# A nanobody against a ribonuclease P protein, one substitution at a time

The starting design is a 124-residue nanobody that rests mainly on helices of its target, the ribonuclease P protein component of an unclassified Demequina. Every structure and outcome here is a computed view of the interface, with no laboratory measurement behind it.

Target sequence: MRRGSRSGRKTMVVYVERTGDASSIAGFAVSRAVGVAVVRNRVKRRLRAIAAELLPTLPAGTHLVVRALPPAAGSSYETLRRDLRDAASSALRKASL

Starting nanobody: QVQLVESGGSLVQPGGSLRLSCAASGRTISDYAMGWFRQAPGKEREFVAAINFNGSNTNYADSAKGRFTLSRDNTKNTVYLQMNSLKPDDTAVYYCAAILVAFGLDRESYYDYWGQGTQVTVSS

Predicted structure:
């Protein structure tokens, strides 16, 4: 049985699903509410880079979906890094056990 | 929050072996990556070994490779560090650490939870 959960921070909501798959993956949703296309693409690239750093340490079969919120457009890279790690950690704790 | 308690540190002769244990409480460690670090007097705390949540990925510092083996038993909520061929340079306080989500496993700044340490002394 798959187990899913979510956790939010100022700049994003992170959804976590635990599966029986051998690998972990990340997906990203950056809506028009975040900004114009160049802004959305920048946010998506930064979140993808951060997620790539986290994927190797995640439990096997962890599927992350990161949904950017409007504050992400104006936030520092370090704020996005902290929010993603913290939200993913919180969501994974809820999904485990 | 997870609480970690190390045990098994003692005085041993060079060439000897020790098995350190890190017992966790408060939460199961089944989703946590676990690491061992050590600090010799007057030195910075340094990475020794880390193991991901299910044991499929284990990293060792160069100084530990071939001599130390890290394992976990999620049913006992415990990780173990088997240390063989001990040298005086291995003398240190050994700390167990845990992290759920991290940018890596080999830096102390990545870990959220720490034990109080167990003393290992390797001396003639």
């Amino acid at each position: 049985m798959r187990r899913g959960s979510r956790s939010g921070r100022k700049t994003m909501v992170v959804y976590v699903e635990r599966t029986g798959d051998a690998s972990s993956i990340a997906g990203f949703a950056v809506s028009r509410a975040v900004g114009v296309a160049v802004v959305r693409n920048r946010v998506k690239r930064r979140l993808r880079a951060i997620a790539a750093e986290l994927l190797p340490t995640l439990p096997a079969g962890t599927h992350l979906v990161v949904r950017a919120l409007p504050p992400a457009a104006g936030s520092s890279y370090e704020t996005l890094r902290r929010d993603l790690r913290d939200a993913a950690s919180s969501a994974l704790r809820k999904a485990s056990l | 929050q997870v609480q970690l308690v190390e045990s098994g540190g003692s005085l041993v002769q060079p060439g000897g072996s020790l098995r350190l244990s890190c017992a966790a409480s408060g939460r199961t460690i089944s989703d946590y990556a676990m690491g061992w670090f050590r600090q010799a007097p007057g030195k910075e705390r340094e990475f020794v070994a880390a193991i991901n949540f299910n044991g499929s990925n284990t990293n060792y510092a160069d100084s530990a490779k071939g001599r130390f083996t890290l394992s976990r038993d999620n049913t006992k909520n415990t990780v173990y560090l088997q240390m063989n061929s001990l040298k005086p340079d291995d003398t240190a306080v050994y700390y167990c650490a845990a992290i759920l989500v991290a940018f890596g496993l080999d830096r102390e700044s990545y870990y959220d939870y720490w034990g109080q340490g167990t003393q290992v002394t390797v001396s003639s």

Numbering is sequential along each chain and follows no antibody scheme. The nanobody's CDR3 loop supplies most of the interface. Its Leu100, Val101 and Phe103 lie against the target's helices, the backbones of Val101 and Ala102 hydrogen-bond to target Arg85 and Thr57 respectively, and Asp112 forms a salt bridge with Arg85. In CDR2, Phe53 covers the target loop from Leu58 to Ala60. In CDR1, Asp31 reaches target Arg18 and Ser96.

Each trial makes one substitution in the incumbent, the best design so far, and is judged against it.

## Trial 1: p.Asp112Asn

Replacing Asp112 in CDR3 with asparagine is predicted to weaken binding. The aspartate pairs with target Arg85, whereas the variant cannot be placed reliably on the target. Asparagine keeps the shape but lacks the charge, so the electrostatic attraction probably matters.

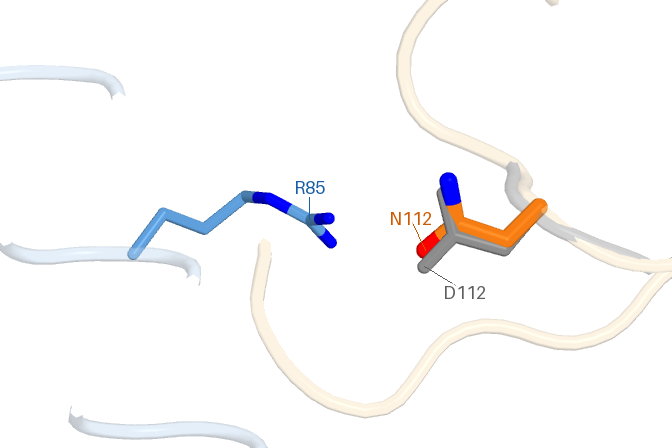
The p.Asp112Asn variant laid onto the earlier pose near target Arg85, with the old side chain gray, the new one orange and target residues blue. In every panel, a dashed line is a polar contact in that particular model; the discussion ignores those that don't recur across predictions.

## Trial 2: p.Leu100Tyr

With tyrosine for Leu100 in CDR3, predicted affinity falls. Leucine fits against Ser89, Leu92 and Arg93 along a target helix, while the variant has no dependable binding orientation. A longer, rigid ring with a polar tip may suit this surface less well than a compact aliphatic group.

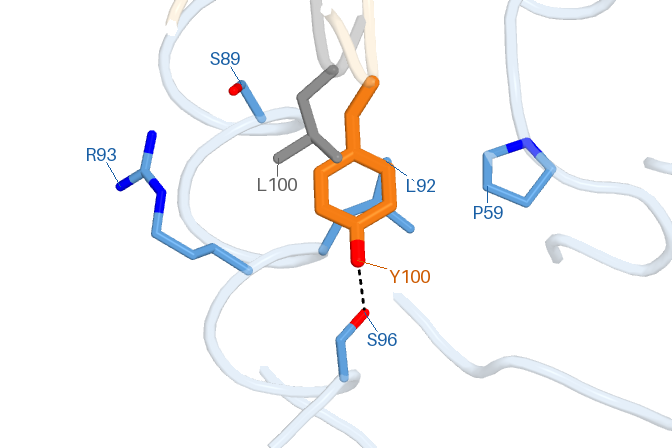
The p.Leu100Tyr substitution beside target Pro59, Ser89, Leu92, Arg93 and Ser96.

## Trial 3: p.Ile99Gly

Glycine in place of Ile99 in CDR3 underperforms in silico. Isoleucine only grazes target Arg85, yet without it the modelled complex becomes uncertain. So little direct contact is at stake that an indirect cause seems likelier: glycine removes the side chain and may loosen the loop just before its binding residues.

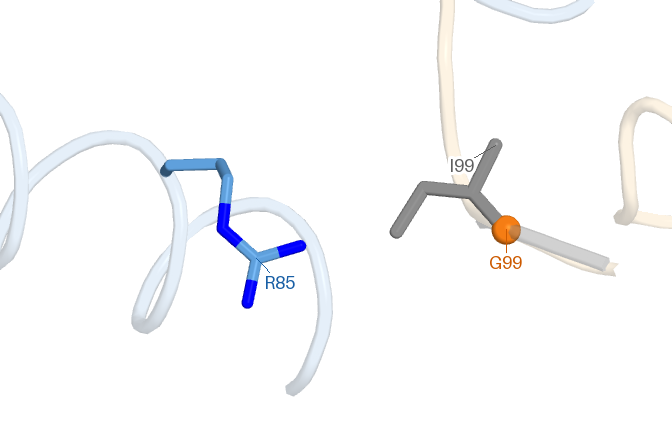
The p.Ile99Gly variant laid onto the earlier pose, with target Arg85.

## Trial 4: p.Phe103Tyr

Changing Phe103 in CDR3 to tyrosine is expected to hurt. The phenyl ring nestles among target Ile50, Glu53, Leu54, Arg81 and Arg85, and no trustworthy placement emerges for the variant. Tyrosine adds only a hydroxyl, which suggests that the site has little room or no suitable partner for it.

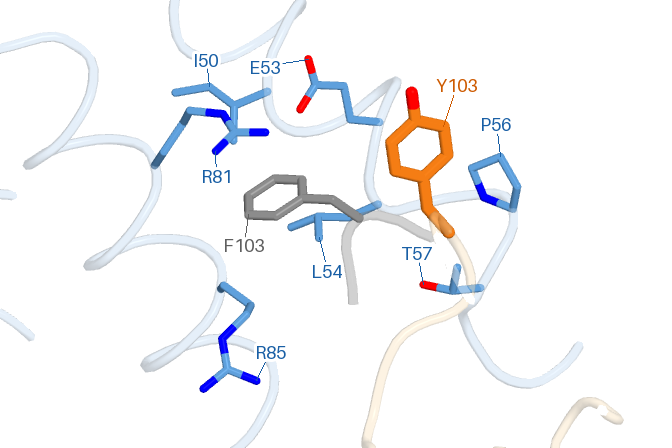
The p.Phe103Tyr variant superimposed on the earlier pose, among target Ile50, Glu53, Leu54, Arg81 and Arg85.

## Trial 5: p.Phe53Leu

Predicted affinity is lower when leucine replaces Phe53 in CDR2. The ring lies across target Leu58, Pro59 and Ala60, but the leucine variant's position is unresolved. Leucine may give up the flat contact while still bringing nonpolar bulk to this loop.

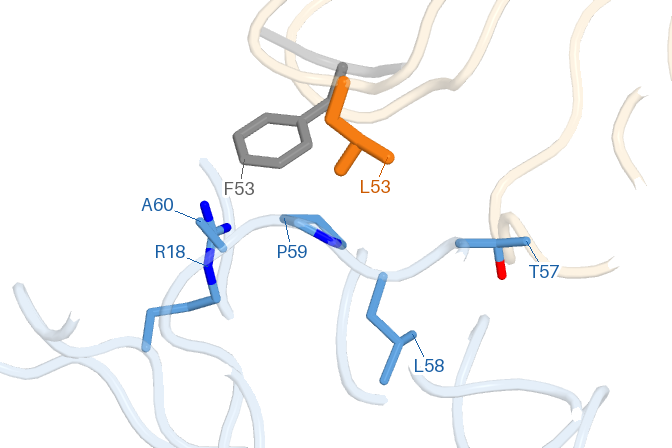
The p.Phe53Leu variant laid onto the earlier pose, near target Thr57, Leu58, Pro59 and Ala60.

## Trial 6: p.Phe103Arg

Arginine at CDR3 position 103 is predicted to weaken binding. The ring's packing between the target helices gives way to an ill-defined complex. Although target Glu53 could offer a counter-charge, Arg81 and Arg85 could repel the newcomer, and a flexible, charged chain is probably a poor cover for Ile50 and Leu54.

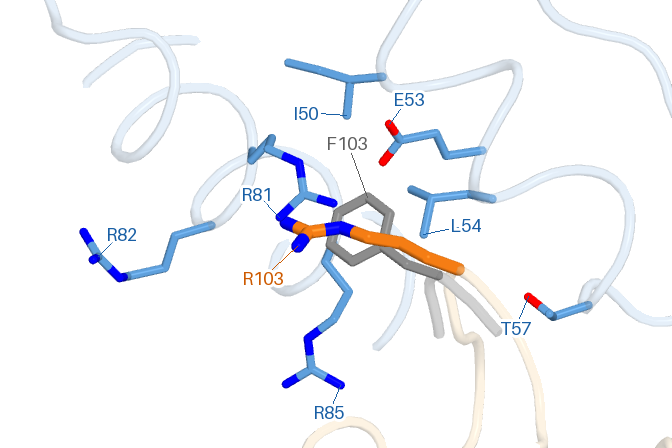
The p.Phe103Arg variant overlaid on the earlier pose, with target Ile50, Glu53, Leu54, Arg81, Arg82 and Arg85.

## Trial 7: p.Phe103Leu

Leucine for Phe103 underperforms in silico. It preserves the nonpolar character that suits target Ile50 and Leu54, yet the variant has no convincing fit. Hydrophobicity alone thus appears insufficient, and the site may need the reach and flat face of the ring.

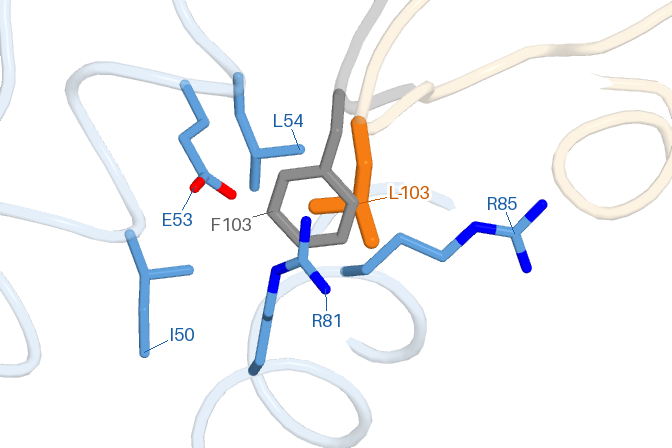
The p.Phe103Leu substitution among target Ile50, Glu53, Leu54, Arg81 and Arg85.

## Trial 8: p.Gly104Pro

Predicted affinity falls when Gly104 in CDR3 becomes proline. The glycine makes no lasting contact with the target, and the variant's orientation is in doubt, so contacts offer no explanation. Proline restricts the backbone and may disturb the loop shape that presents neighboring Phe103.

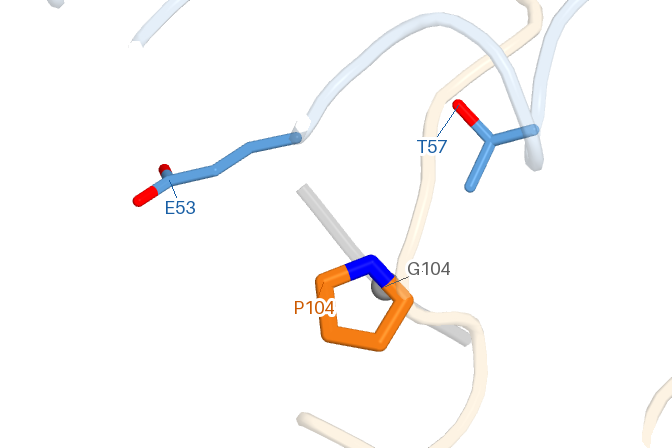
The p.Gly104Pro variant laid onto the earlier pose, near target Glu53 and Thr57.

## Trial 9: p.Phe103Gln

Glutamine at position 103 is expected to hurt. Where phenylalanine settles between the target helices, the variant yields no reliable arrangement. A polar amide presumably cannot replace the ring's packing. Together with tyrosine, arginine and leucine, this points to a site selective for both shape and nonpolar character.

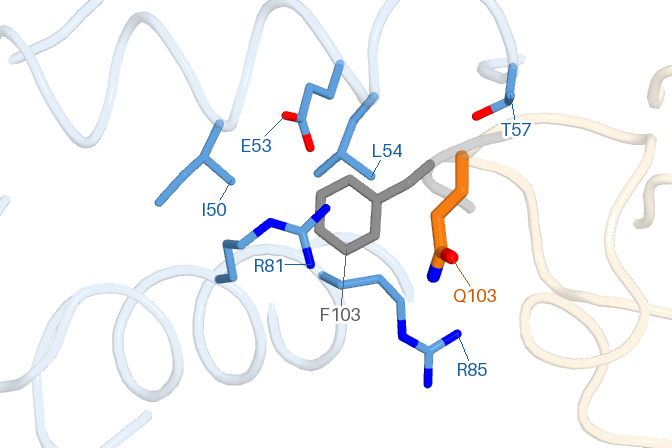
The p.Phe103Gln variant superimposed on the earlier pose, with target Ile50, Glu53, Leu54, Thr57, Arg81 and Arg85.

## Trial 10: p.Asp31Tyr

Tyrosine for Asp31 in CDR1 leaves predicted affinity about the same. The salt bridge to target Arg18 and the hydrogen bond to Ser96 disappear, and the ring rests on target Pro59 instead. Nanobody Val101 also gains contact with target Leu92. New packing may offset the lost polar interactions, and the starting design remains the incumbent.

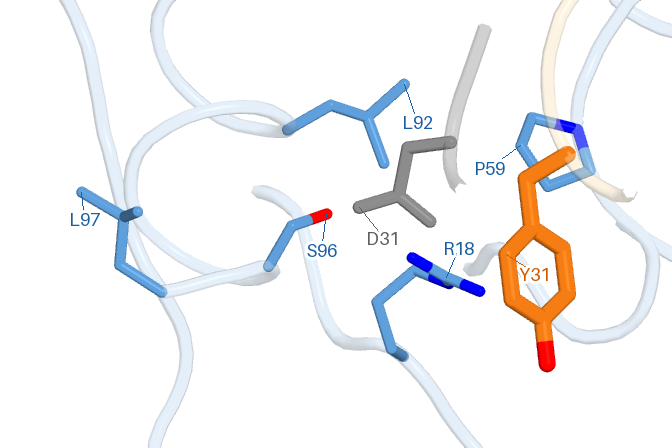
The p.Asp31Tyr substitution with target Arg18, Pro59, Leu92, Ser96 and Leu97.

## Trial 11: p.Ile99Phe

With phenylalanine at CDR3 position 99, predicted affinity is lower. Isoleucine's marginal contact with target Arg85 explains little, and the variant cannot be positioned with any certainty. Since glycine also fares poorly, the loop may need some side chain here while lacking room for a ring.

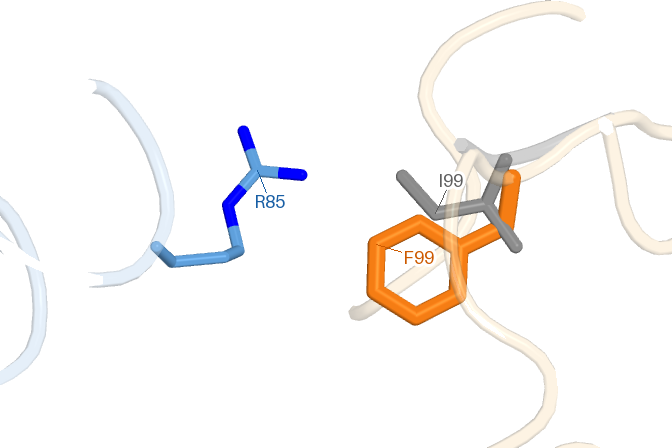
The p.Ile99Phe variant overlaid on the earlier pose, with target Arg85.

## Trial 12: p.Ala33Asn

Replacing Ala33 in CDR1 with asparagine is predicted to strengthen binding. Alanine has no persistent target contact, whereas asparagine lies against target Thr57 and hydrogen-bonds to its backbone. Nanobody Val101 also picks up target Leu92. The amide seems to have the length and polarity to engage the main chain where a target helix ends. This variant becomes the incumbent.

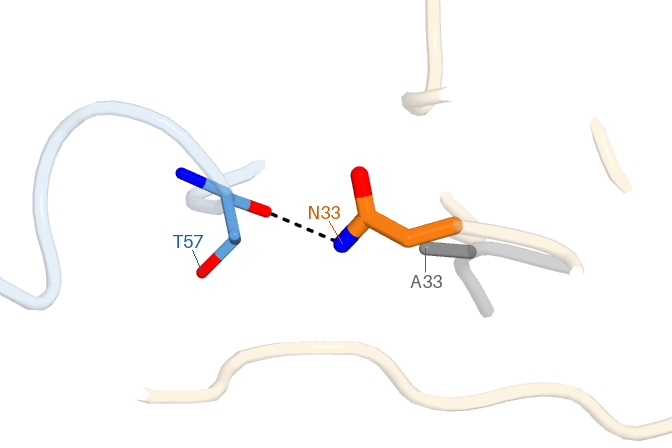
The p.Ala33Asn substitution beside target Thr57.

## Trial 13: p.Phe53Ser

Predicted affinity rises sharply when serine replaces Phe53 in CDR2. In the incumbent, the ring contacts target Thr57, Leu58 and Ala60. Serine trades that packing for a hydrogen bond to the backbone of Leu58. Leucine, tried before Asn33 was present, gave the opposite result, so the benefit plausibly comes from being both small and polar, which would permit a close approach to the target's main chain. The new incumbent carries Asn33 and Ser53.

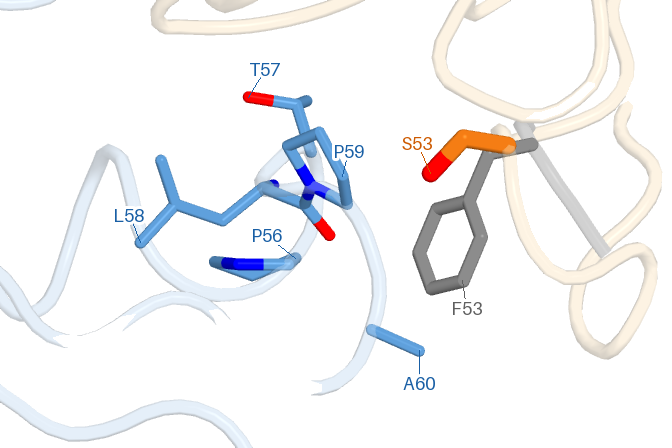
The p.Phe53Ser substitution along target Pro56, Thr57, Leu58, Pro59 and Ala60.

## Trial 14: p.Ile99Val

Valine for Ile99 in CDR3 outperforms the incumbent in silico. Both residues merely brush target Arg85, so direct contacts do not account for the gain. Valine keeps the branching at the beta carbon with one carbon fewer, and may support the loop without the slack of glycine or the crowding of larger groups. Val99 is carried forward with Asn33 and Ser53.

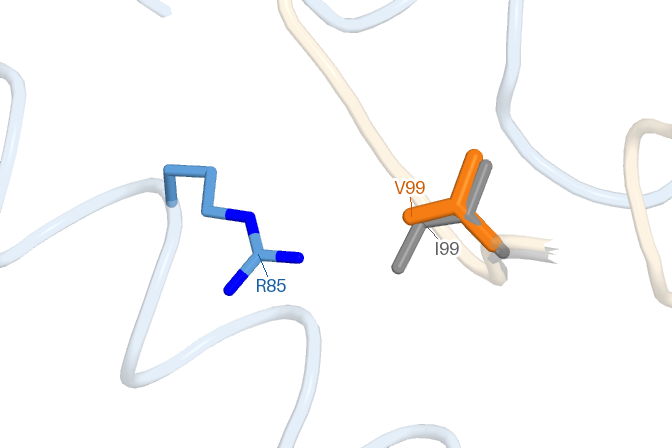
The p.Ile99Val substitution near target Arg85.

## Trial 15: p.Asn33Leu

Exchanging Asn33 in CDR1 for leucine is expected to hurt. Leucine still touches target Thr57 but cannot hydrogen-bond to its backbone. Elsewhere, nanobody Asn52 loses its hydrogen bond to the backbone of target Pro56, and Val101 loses target Leu92, although nanobody Arg27 gains packing against target Arg93. As the two side chains are similar in size, asparagine's advantage probably lies in its amide, and it stays.

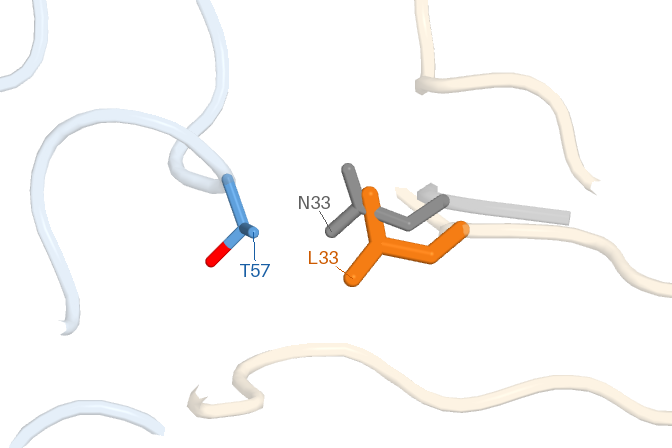
The p.Asn33Leu substitution beside target Thr57.

## Trial 16: p.Tyr113Gly

Glycine in place of Tyr113 in CDR3 makes no appreciable difference to predicted affinity. Tyrosine only skims target Arg93, and glycine has no regular contact with the target. The ring appears to contribute little to the interface, and the incumbent is kept.

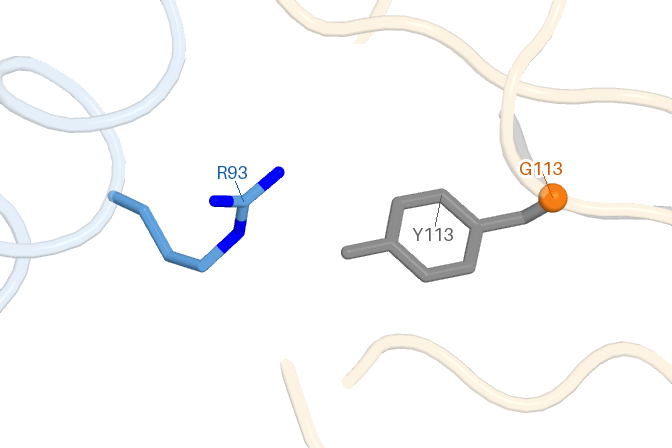
The p.Tyr113Gly substitution with target Arg93.

## Trial 17: p.Ser53Phe

Restoring phenylalanine at CDR2 position 53 is predicted to weaken binding. In this incumbent, serine touches target Thr57, Leu58 and Pro59 only lightly, without the hydrogen bond seen in trial 13. The ring packs against those residues and Ala60, but nanobody Asn52 loses its hydrogen bond to the backbone of target Pro56. Serine's value may therefore lie more in leaving room for its neighbor than in any bond of its own, and it is retained.

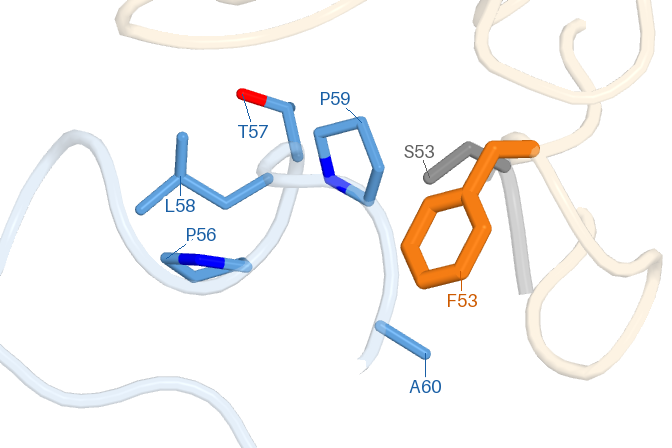
The p.Ser53Phe substitution along target Pro56, Thr57, Leu58, Pro59 and Ala60.

## Trial 18: p.Tyr113His

Predicted affinity is essentially unchanged with histidine at CDR3 position 113. The faint contact between tyrosine and target Arg93 goes, and histidine establishes nothing stable in its place. As with glycine, the position seems peripheral to recognition, and the incumbent stands.

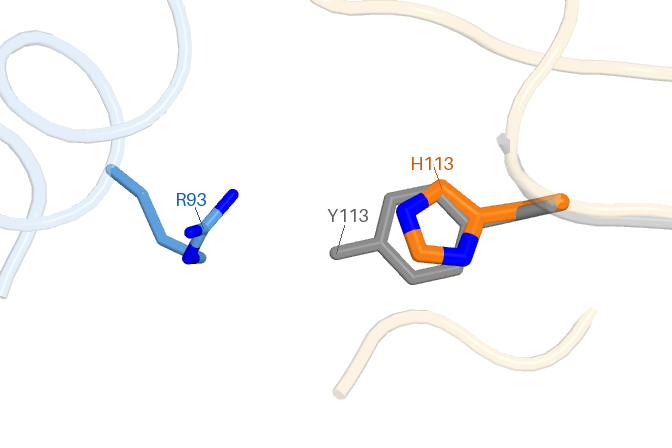
The p.Tyr113His substitution with target Arg93.

## The resulting design

The best design overall comes from trial 14 and combines p.Ala33Asn, p.Phe53Ser and p.Ile99Val. Its predicted affinity is far higher than that of the starting design, and its interface is modelled with confidence.

Final nanobody: QVQLVESGGSLVQPGGSLRLSCAASGRTISDYNMGWFRQAPGKEREFVAAINSNGSNTNYADSAKGRFTLSRDNTKNTVYLQMNSLKPDDTAVYYCAAVLVAFGLDRESYYDYWGQGTQVTVSS

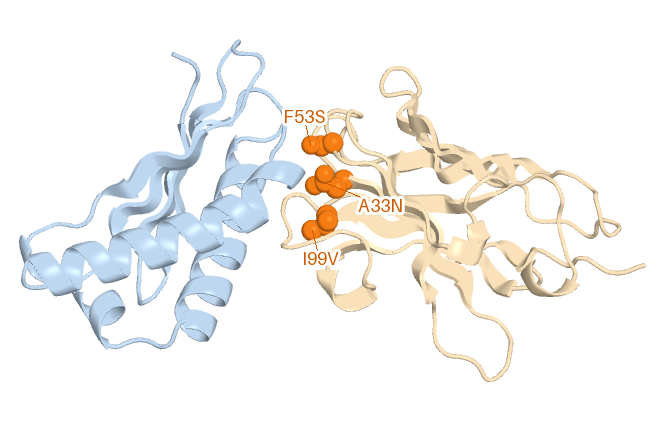
The whole final complex, with the target pale blue, the nanobody pale orange and the side chains that differ from the start as orange spheres.

## What this target wants from a binder

The predictions favor a nonpolar CDR3 segment against the target's helices. Nanobody Phe103 fills the site around target Ile50 and Leu54, and is preferred to tyrosine, leucine, arginine and glutamine. Leu100 lies on target Leu92 and Arg93, while Val101, never varied, spans target Leu54, Leu58, Ala88, Ser89 and Leu92. A negative charge at nanobody position 112 is favored opposite target Arg85.

Along the target's Pro56 to Ala60 stretch, the predictions favor small polar side chains and hydrogen bonds to the backbone. The nanobody's Asn33 and the main chain of Ala102 bond to Thr57, Asn52 bonds to Pro56, and Ser53 appears to leave room for this. Nanobody Leu105 adds packing on Thr57, and Arg27 bonds to the backbone of target Arg93.

Within CDR3, the predictions prefer compact valine at position 99 and glycine over proline at 104, although neither makes much target contact. Positions 31 and 113 tolerate the replacements tried. The changes to avoid, on this computed evidence, are replacing Phe103, neutralizing Asp112, putting tyrosine at 100 or glycine or phenylalanine at 99, and placing large nonpolar groups at 33 or 53.